Fitting a nanobody to a response regulator

How do you cover a protein surface where greasy side chains lie among polar and charged ones? Burying the nonpolar parts takes a close match in shape, while any polar group that loses its water needs a new partner. Our target poses that problem across a helix, strands and loops. It is a response regulator from Sulfuriflexus, possibly just one domain of it, and our binder is a nanobody. Every structure and outcome here is a computer prediction of binding, with nothing measured.

The target sequence: MADNGMKMEKILVVDDDDSFRSFLEELLSHKGYKVISAPNGTRGIELAGLELPDLIVLDVMMPDMSGGMTAHHLSENIATKDIPIIFLTSIISEEQEMMVDNKDGSYQFLAKPIRAERLLEEVKKALQGPSE

The starting nanobody: QVQLVESGGGLVQPGGSLRLSCAASGFTSDIFSMGWYRQAPGKQRELVARFLLWLVPDYADSVKGRFTISGDNAKNTVYLQMNSLKPEDTAVYYCNAILLPRGSGGEPEDYWGQGTQVTVSS

Computed backbone of the complex, before any changes:
Amino acid sequence: MADNGMKMEKILVVDDDDSFRSFLEELLSHKGYKVISAPNGTRGIELAGLELPDLIVLDVMMPDMSGGMTAHHLSENIATKDIPIIFLTSIISEEQEMMVDNKDGSYQFLAKPIRAERLLEEVKKALQGPSE
Amino acid sequence: QVQLVESGGGLVQPGGSLRLSCAASGFTSDIFSMGWYRQAPGKQRELVARFLLWLVPDYADSVKGRFTISGDNAKNTVYLQMNSLKPEDTAVYYCNAILLPRGSGGEPEDYWGQGTQVTVSS
Repeated sequence: MADNGMKMEKILVVDDDDSFRSFLEELLSHKGYKVISAPNGTRGIELAGLELPDLIVLDVMMPDMSGGMTAHHLSENIATKDIPIIFLTSIISEEQEMMVDNKDGSYQFLAKPIRAERLLEEVKKALQGPSE
Repeated sequence: QVQLVESGGGLVQPGGSLRLSCAASGFTSDIFSMGWYRQAPGKQRELVARFLLWLVPDYADSVKGRFTISGDNAKNTVYLQMNSLKPEDTAVYYCNAILLPRGSGGEPEDYWGQGTQVTVSS
């Protein structure tokens, strides 16, 4: 919980798995974040524009519109292009996620299956930046 | 019938530059990553640079600051600009693509080019 006068951080979760999406909502809400969720990329893009979240947690492998395509659409909109994104994917192992280098901090990758503590750590980093 | 067509290798003096390109065709699903691995004689193939989701570059430590990967999504092509080349960069460079599975139930598909030789020697 930030105590420097900042508002509660808002996180958008985009994942087509209803059970996993509910798990993420509960986990992140329990930690004090405001959470909104979408079941697909199209709705995710719409909610990102309407709610302007501080962070997006985005599944890569979704039917119809992948997380990669979703992120491309977000990057084309000036209102959402700077919102940091954490991608969730089974294509990269936990070992490989430590090797992925994103110097600007706009995009991070986390391996599935997701460990709660690892996700919470990366969410905190993405929202706080280098000011700690 | 995914095809990866590489070009741009060659012989260069230390400190020189080369630009590699790799164009993908024949795929029916989204590209997760495209990039380059290299293999020197007697060594294991190692990552050089890859471009994830057409958004995120990922570099091996040994090439950071000297190599730049970029992409042209419209042409399904990645480029590797290789500056300040050193003799230890000598290797066969292989284009690699990882494609997202078609539908929700498949596995990612991994494709390789035939390789292009880069030689850095005085």

Numbering runs sequentially along each chain, with no antibody scheme. Edits are always to the binder, and each candidate is built from and compared with the best design so far, which we call the reference.

At the start, the binder's CDR1 loop sets Phe32 against target Val60, Ile91, Ile92 and Phe109. In CDR2, Leu52, Leu53, Leu55 and Val56 cover a patch that includes target His72, Phe87, Tyr107 and Phe109. From CDR3, Leu100, Pro101 and Pro108 meet target Val60, Met61 and Ile91, respectively.

We begin with D30E+R50K+L55F, in CDR1 and CDR2, which is a poorer predicted binder. Position 30 keeps its hydrogen bond to target Ser66, and position 50 has no lasting contact as either arginine or lysine. Leu55 lay against target His72 and Tyr107, but phenylalanine keeps only Tyr107, and nearby binder Val56 trades target Phe109 for Val100. The rigid ring may fit this spot less well, though we cannot separate the three edits.

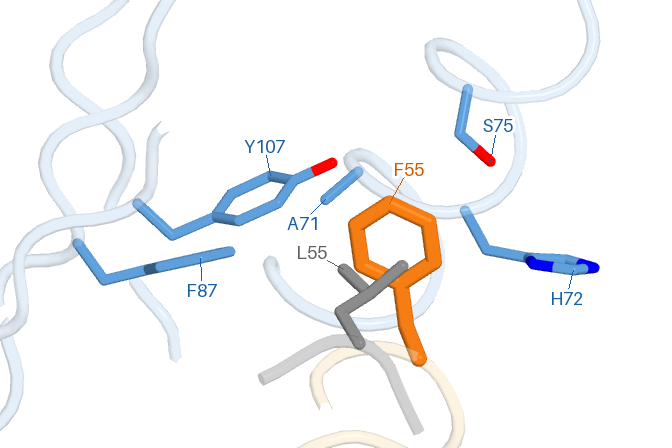
L55F is shown near target His72 and Tyr107, with the old side chain gray, the new one orange and target residues blue. The close-ups each come from a single predicted structure, whose polar contacts are dashed; the discussion ignores those that don't recur across predictions.

D30E+G103R, in CDR1 and CDR3, gives a better predicted binder. The longer acid at 30 still hydrogen-bonds to target Ser66, and Arg103, like the glycine before it, finds no steady partner. The differences lie elsewhere: binder Leu100 adds target Met61 and Ile91, while binder Phe32 lets go of Val60. CDR3 may be settling more snugly, but the edited residues' own contacts do not explain the gain. Both edits enter the reference.

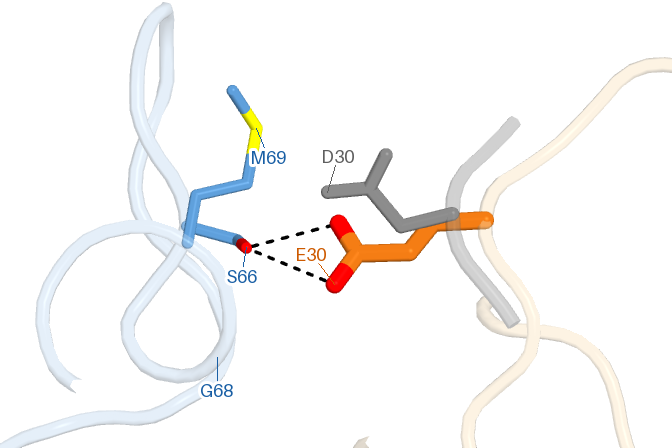
D30E is shown with target Ser66, Gly68 and Met69.

With L53I+P57F, both in CDR2, we get a poorer predicted binder. Isoleucine preserves Leu53's contacts with target Gly68, Phe87 and Phe109, and its backbone hydrogen bond to His72. Phenylalanine at 57 only grazes target Val100 and Asn102, as proline did. The contacts leave this loss unexplained, and the reference stands.

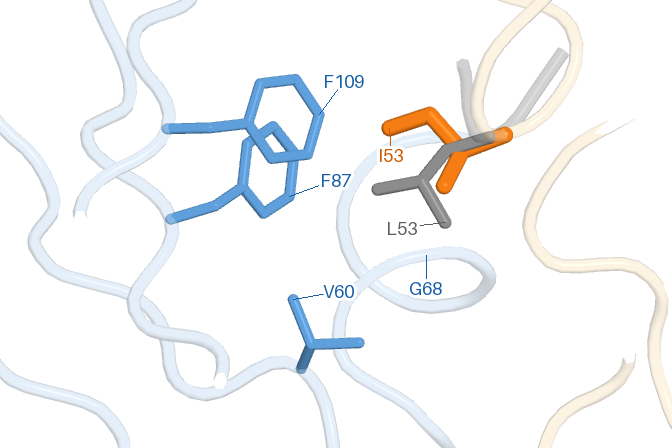
L53I is shown among target Val60, Gly68, Phe87 and Phe109.

Next comes L53G+L55I, again in CDR2, and it is a far poorer predicted binder. The model cannot place it reliably, so we can reason only from the old contacts. Glycine removes the side chain that lay against target Gly68, Phe87 and Phe109, and loosens the backbone. Isoleucine reshapes the one that met Ala71, His72 and Tyr107. Disturbing both probably undermines the loop's nonpolar footing.

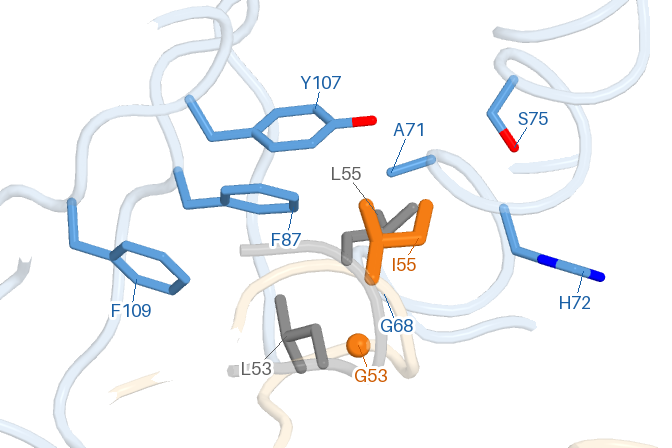
L53G and L55I are shown with target Gly68, His72, Phe87, Tyr107 and Phe109.

F32I+L55V+D58T spans CDR1 and CDR2, and it too is a much poorer predicted binder. No trustworthy arrangement of the complex emerges. Phe32 had covered target Ile91, Ile92 and Phe109, and Leu55 had reached Ala71, His72 and Tyr107, whereas Asp58 only brushed Val100. Smaller side chains at 32 and 55 could plausibly leave gaps in two places at once.

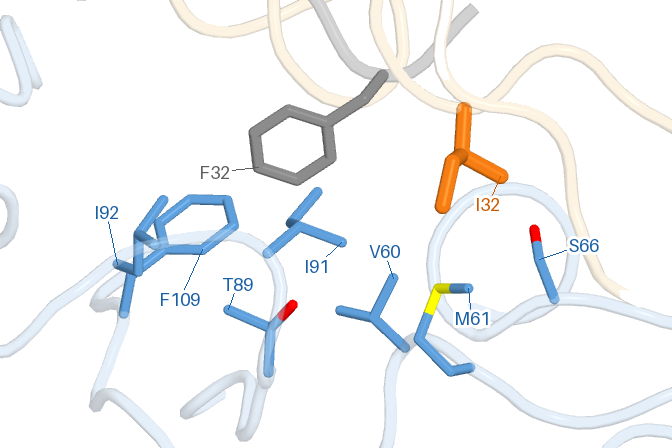
F32I is shown near target Ile91, Ile92 and Phe109.

The CDR2 pair L53F+L55I makes a poorer predicted binder. Phe53 keeps leucine's nonpolar partners and adds target Val60, but the backbone hydrogen bond to His72 disappears. Ile55 holds target Ala71 and Tyr107 while also losing His72, and binder Val56 slips off Phe109. Both side chains remain hydrophobic, so the likely trouble is shape: a larger ring and a branch nearer the backbone may shift how the loop sits.

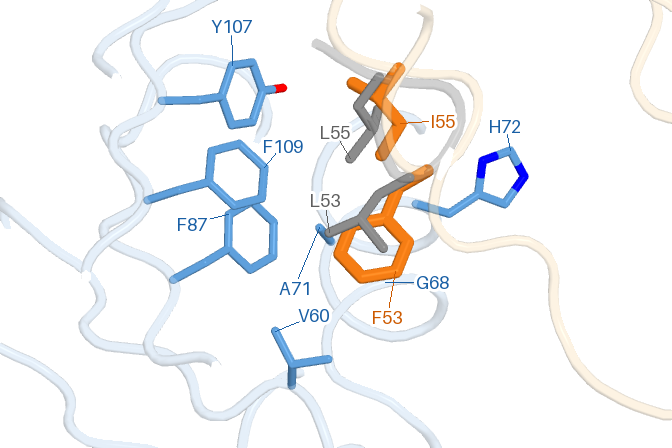
L53F and L55I are shown with target Val60, Ala71, His72, Phe87 and Tyr107.

Now take E30D+S33T+R103D, in CDR1 and CDR3: a far poorer predicted binder. Asp30 retains the bond to target Ser66, position 33 stays out of contact, and binder Trp54 gains target His72. Asp103 just skims Met61, where arginine had no steady partner. These small changes do not account for so large a drop. One possibility is that turning a positive charge negative is unwelcome near a target carrying many acids.

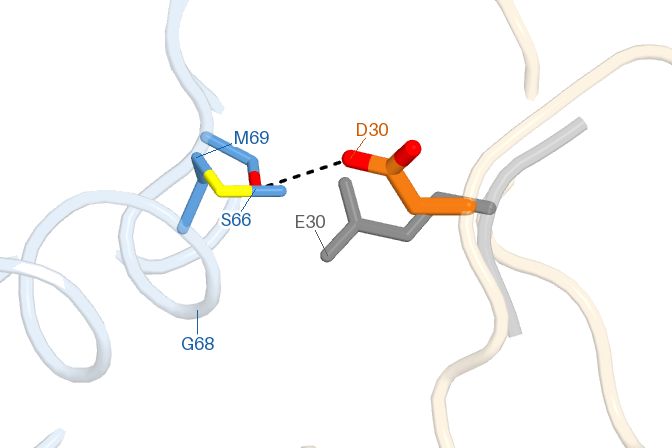
E30D is shown beside target Ser66, Gly68 and Met69.

L52M+L55K, within CDR2, yields a much poorer predicted binder. Its position on the target is uncertain. Leu52 had rested on target Phe109, and methionine is a more flexible substitute. Lysine puts a charge where Leu55 sat against target Ala71, His72 and Tyr107. Stripping water from that charge, with no acid among those partners, is a plausible cost.

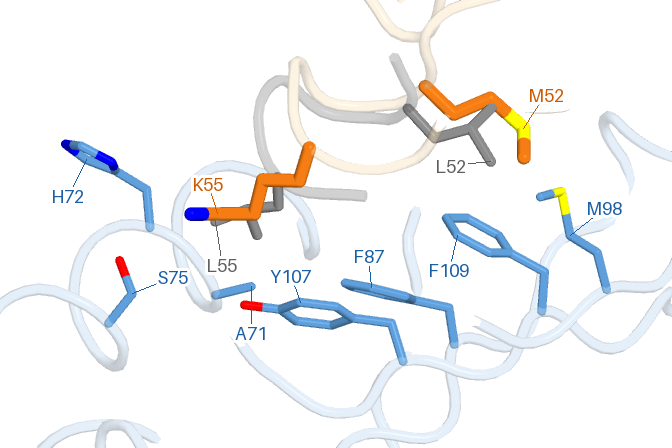
L52M and L55K are shown with target Ala71, His72, Met98, Tyr107 and Phe109.

For D58Y+L100I+P108F, one edit in CDR2 and two in CDR3, the result is a far poorer predicted binder. Again we have no dependable complex to inspect. Asp58 was marginal, but Leu100 covered target Val60, Met61 and Ile91, and Pro108 also leaned on Ile91. Rebranching the leucine and replacing a backbone-restraining proline with a bulky ring may spoil the fit of CDR3.

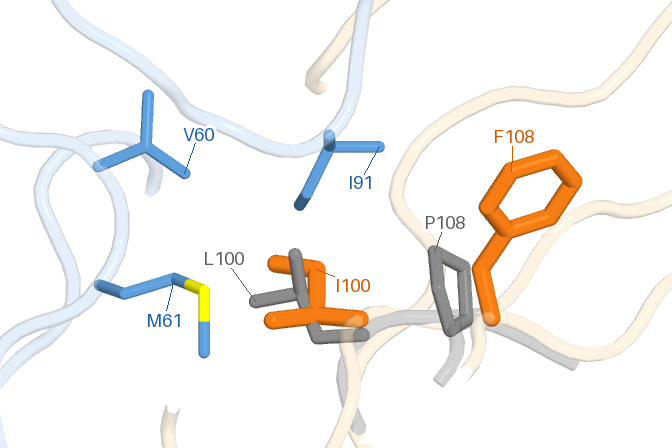
L100I and P108F are shown with target Val60, Met61 and Ile91.

V56A+P57R+S104K, also across CDR2 and CDR3, is a better predicted binder. Alanine keeps target Tyr107 but gives up valine's contacts with Val100 and Phe109. Arg57 has no steady partner, where proline made only glancing contact. The striking change is at 104: serine held nothing, whereas lysine forms salt bridges with target Asp16 and Asp59 and hydrogen-bonds to the backbone of Met61.

Neighbouring carboxylates make a natural home for a positive charge, even with target Lys112 close by. That is the likeliest source of the gain, although no candidate tests S104K alone. All three edits are carried forward.

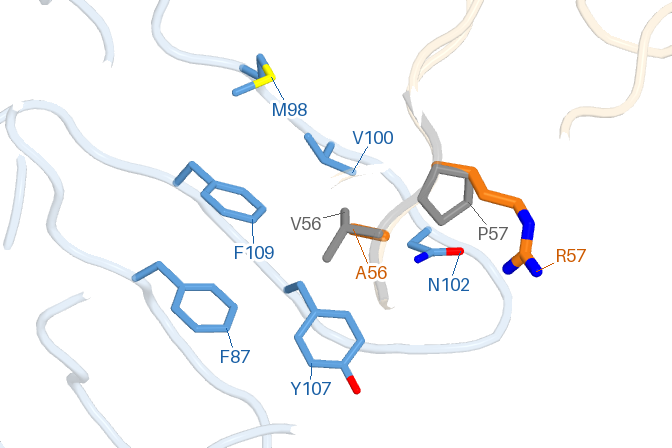
V56A and P57R are shown near target Val100, Asn102, Tyr107 and Phe109.

Against this new reference, E30D+D58W, in CDR1 and CDR2, comes out a poorer predicted binder. Asp58 lay against target Val100. Tryptophan keeps that, adds Met99 and hydrogen-bonds to the backbone of Met98 and Met99. Meanwhile, the shorter acid at 30 loses its hydrogen bond to target Ser66. That loss may matter, though aspartate made the bond in earlier designs. Notice that added contacts need not improve a prediction.

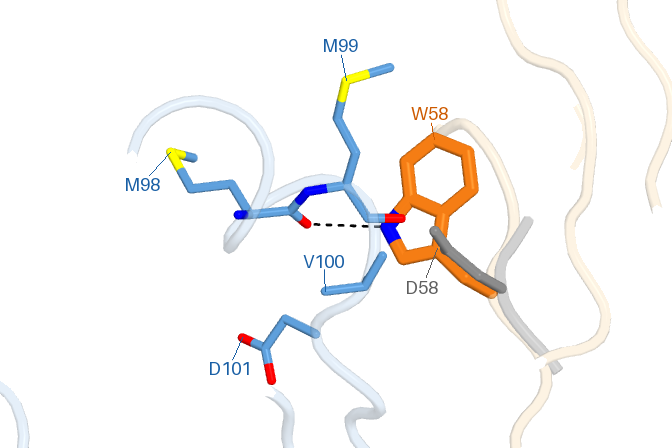
D58W is shown beside target Met98, Met99 and Val100.

S29N+L52I, in the same two loops, produces a better predicted binder. Position 29 makes no lasting contact before or after. Ile52 keeps leucine's contact with target Phe109 and adds Met98, a good nonpolar match. Further along CDR2, Ala56 gains target Val100, and Arg57 now makes a backbone hydrogen bond with target Asn102 and a salt bridge with Asp104. This suggests a better-seated loop, though Asn29 could contribute indirectly. Both edits join the reference.

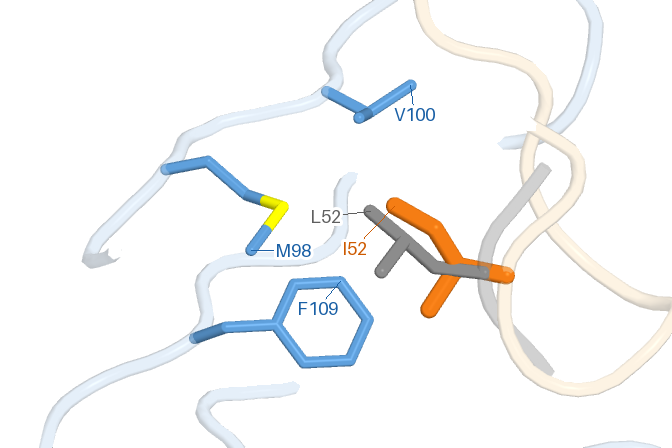
L52I is shown with target Met98, Val100 and Phe109.

With M34I+R102E, in CDR1 and CDR3, we have neither a better nor a poorer predicted binder. Neither position engages the target steadily, in its old form or its new one, although binder Lys104 comes close to the like charge of target Lys112. Reversing a charge in CDR3 is thus not always costly. We keep the reference.

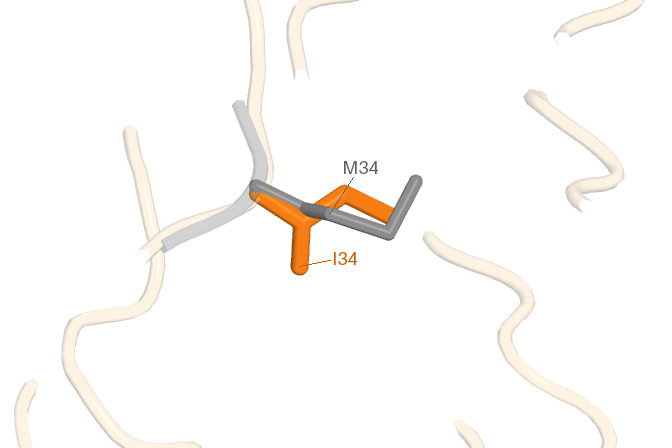
M34I is shown with no target residue near enough to be drawn.

Back in CDR2, I52F+L55G is a far poorer predicted binder. Phe52 keeps target Phe109 but exchanges Met98 for Tyr107. Glycine gives up everything Leu55 touched: target Ala71, His72, Phe87 and Tyr107. The nanobody shifts, and its Trp54 takes over much of that patch, while its Leu53 loses Phe87 and Phe109 and its Ala56 loses Val100. Refilling the vacancy apparently does not make up for displacing the neighbours.

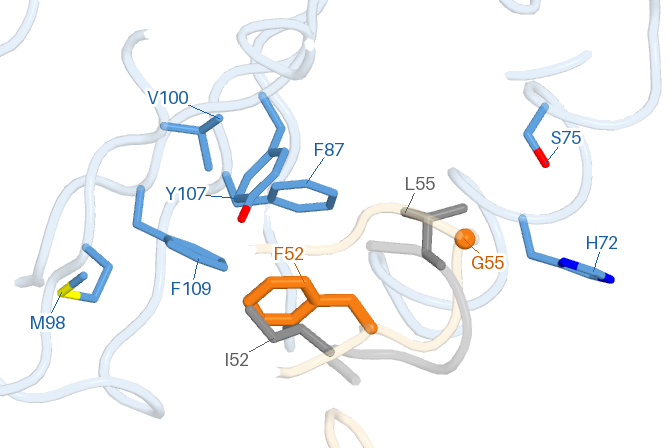
I52F and L55G are shown with target His72, Phe87, Met98, Tyr107 and Phe109.

L53R+A56N, in the same loop, also proves a much poorer predicted binder. The model finds no convincing placement. Leu53 faced target Gly68, Phe87 and Phe109, and Ala56 faced Val100 and Tyr107. These largely nonpolar surroundings probably offer an arginine and an amide too little in return for the water they would shed.

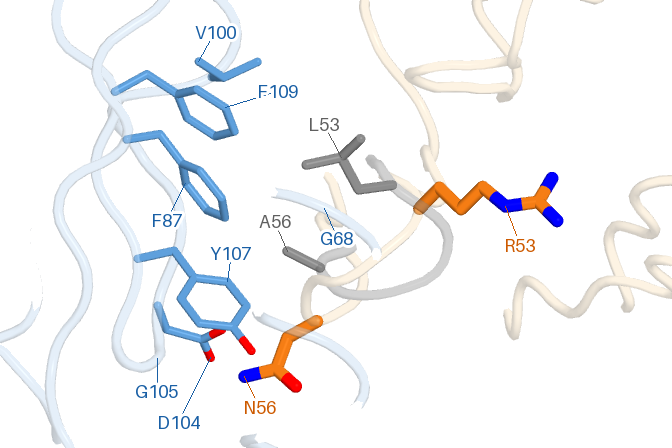
L53R and A56N are shown with target Gly68, Phe87, Val100, Tyr107 and Phe109.

Pairing CDR2 and CDR3 edits in A56P+L100N gives a far poorer predicted binder. The docking is too uncertain to read. Proline restricts the backbone where alanine met target Val100 and Tyr107, and asparagine brings a polar group to Leu100's greasy partners, Val60, Met61 and Ile91. Either could be responsible.

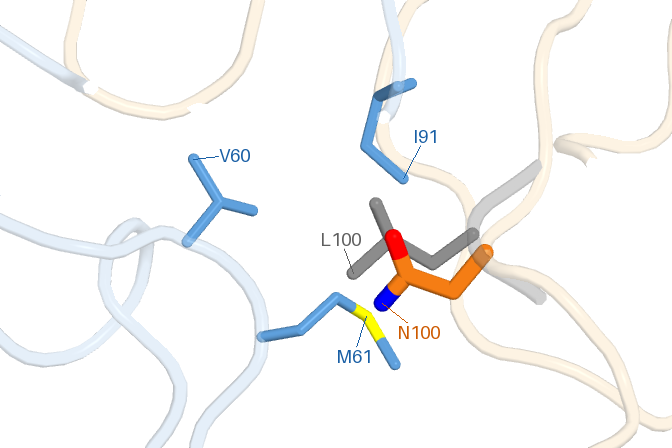
L100N, laid onto the earlier design's pose, is shown with target Val60, Met61 and Ile91.

L53R+R57E+P108L, across those same loops, is a much poorer predicted binder. It has no reliable bound arrangement, but we can see three possible costs. Arginine again replaces the leucine next to target Phe87 and Phe109. Glutamate at 57 would face target Asp104 with a like charge, in place of a salt bridge. And leucine frees the backbone where Pro108 met target Ile91.

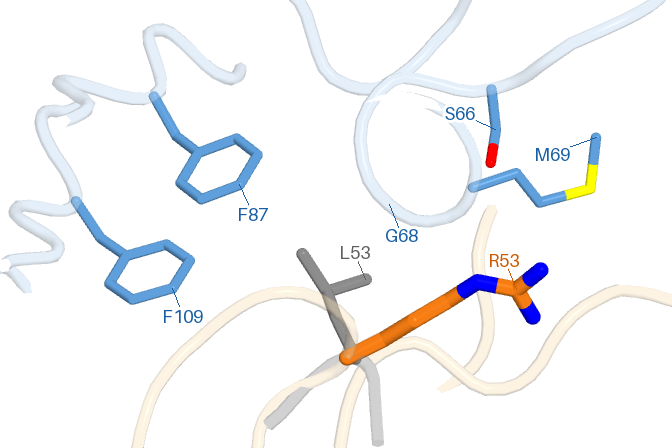
L53R, laid onto the earlier design's pose, is shown near target Gly68, Phe87 and Phe109.

A56V+L100W+K104Y, one edit in CDR2 and two in CDR3, turns out a far poorer predicted binder. Val56 adds target Phe109 to alanine's contacts, and Trp100 adds Ser66 to leucine's, though binder Pro101 loses Ile91. Tyr104 hydrogen-bonds to target Asp16 and lies against Met62 and Pro63, but the salt bridges to Asp16 and Asp59 are gone. A neutral ring is probably a weak substitute for lysine here, and tryptophan may also crowd the loop.

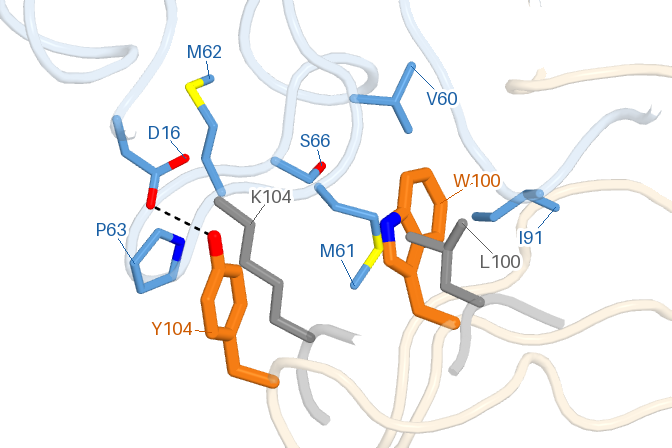
L100W and K104Y are shown with target Asp16, Val60, Met61, Pro63 and Ile91.

The best design overall therefore carries S29N+D30E+L52I+V56A+P57R+G103R+S104K. It is a far better predicted binder than the start, and its interface is modelled with confidence.

Its sequence: QVQLVESGGGLVQPGGSLRLSCAASGFTNEIFSMGWYRQAPGKQRELVARFILWLARDYADSVKGRFTISGDNAKNTVYLQMNSLKPEDTAVYYCNAILLPRRKGGEPEDYWGQGTQVTVSS

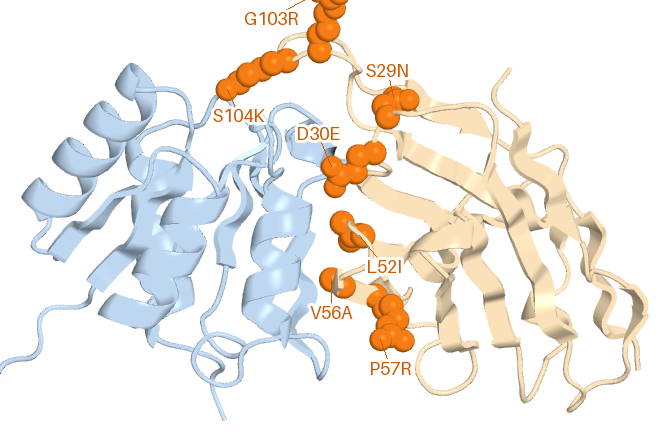
The final complex is shown with the target pale blue, the binder pale orange and the side chains that differ from the start as orange spheres.

So what does this target want? Since edits always came in groups, our preferences at single positions are inferences. The predictions favor a nonpolar centre of closely matched shape. In CDR2, that means Leu53 against target Gly68, Phe87 and Phe109, and Leu55 against Ala71, His72, Phe87 and Tyr107, flanked by Ile52 on Met98 and Phe109 and a small Ala56 on Val100 and Tyr107. Binder Phe32 covers target Ile91, Ile92 and Phe109, while Leu100, Pro101 and Pro108 share the patch of target Val60, Met61 and Ile91.

Around that centre, the predictions favor polar side chains with specific partners: binder Lys104 for target Asp16 and Asp59, Arg57 for target Asp104, and Glu30 for target Ser66. They argue against losing those positive charges, putting polar groups or glycine into the nonpolar centre, and adding bulk merely to touch more surface. Above all, they favor keeping the leucines at 53, 55 and 100, since every candidate that replaces one, even with isoleucine, is a poorer predicted binder.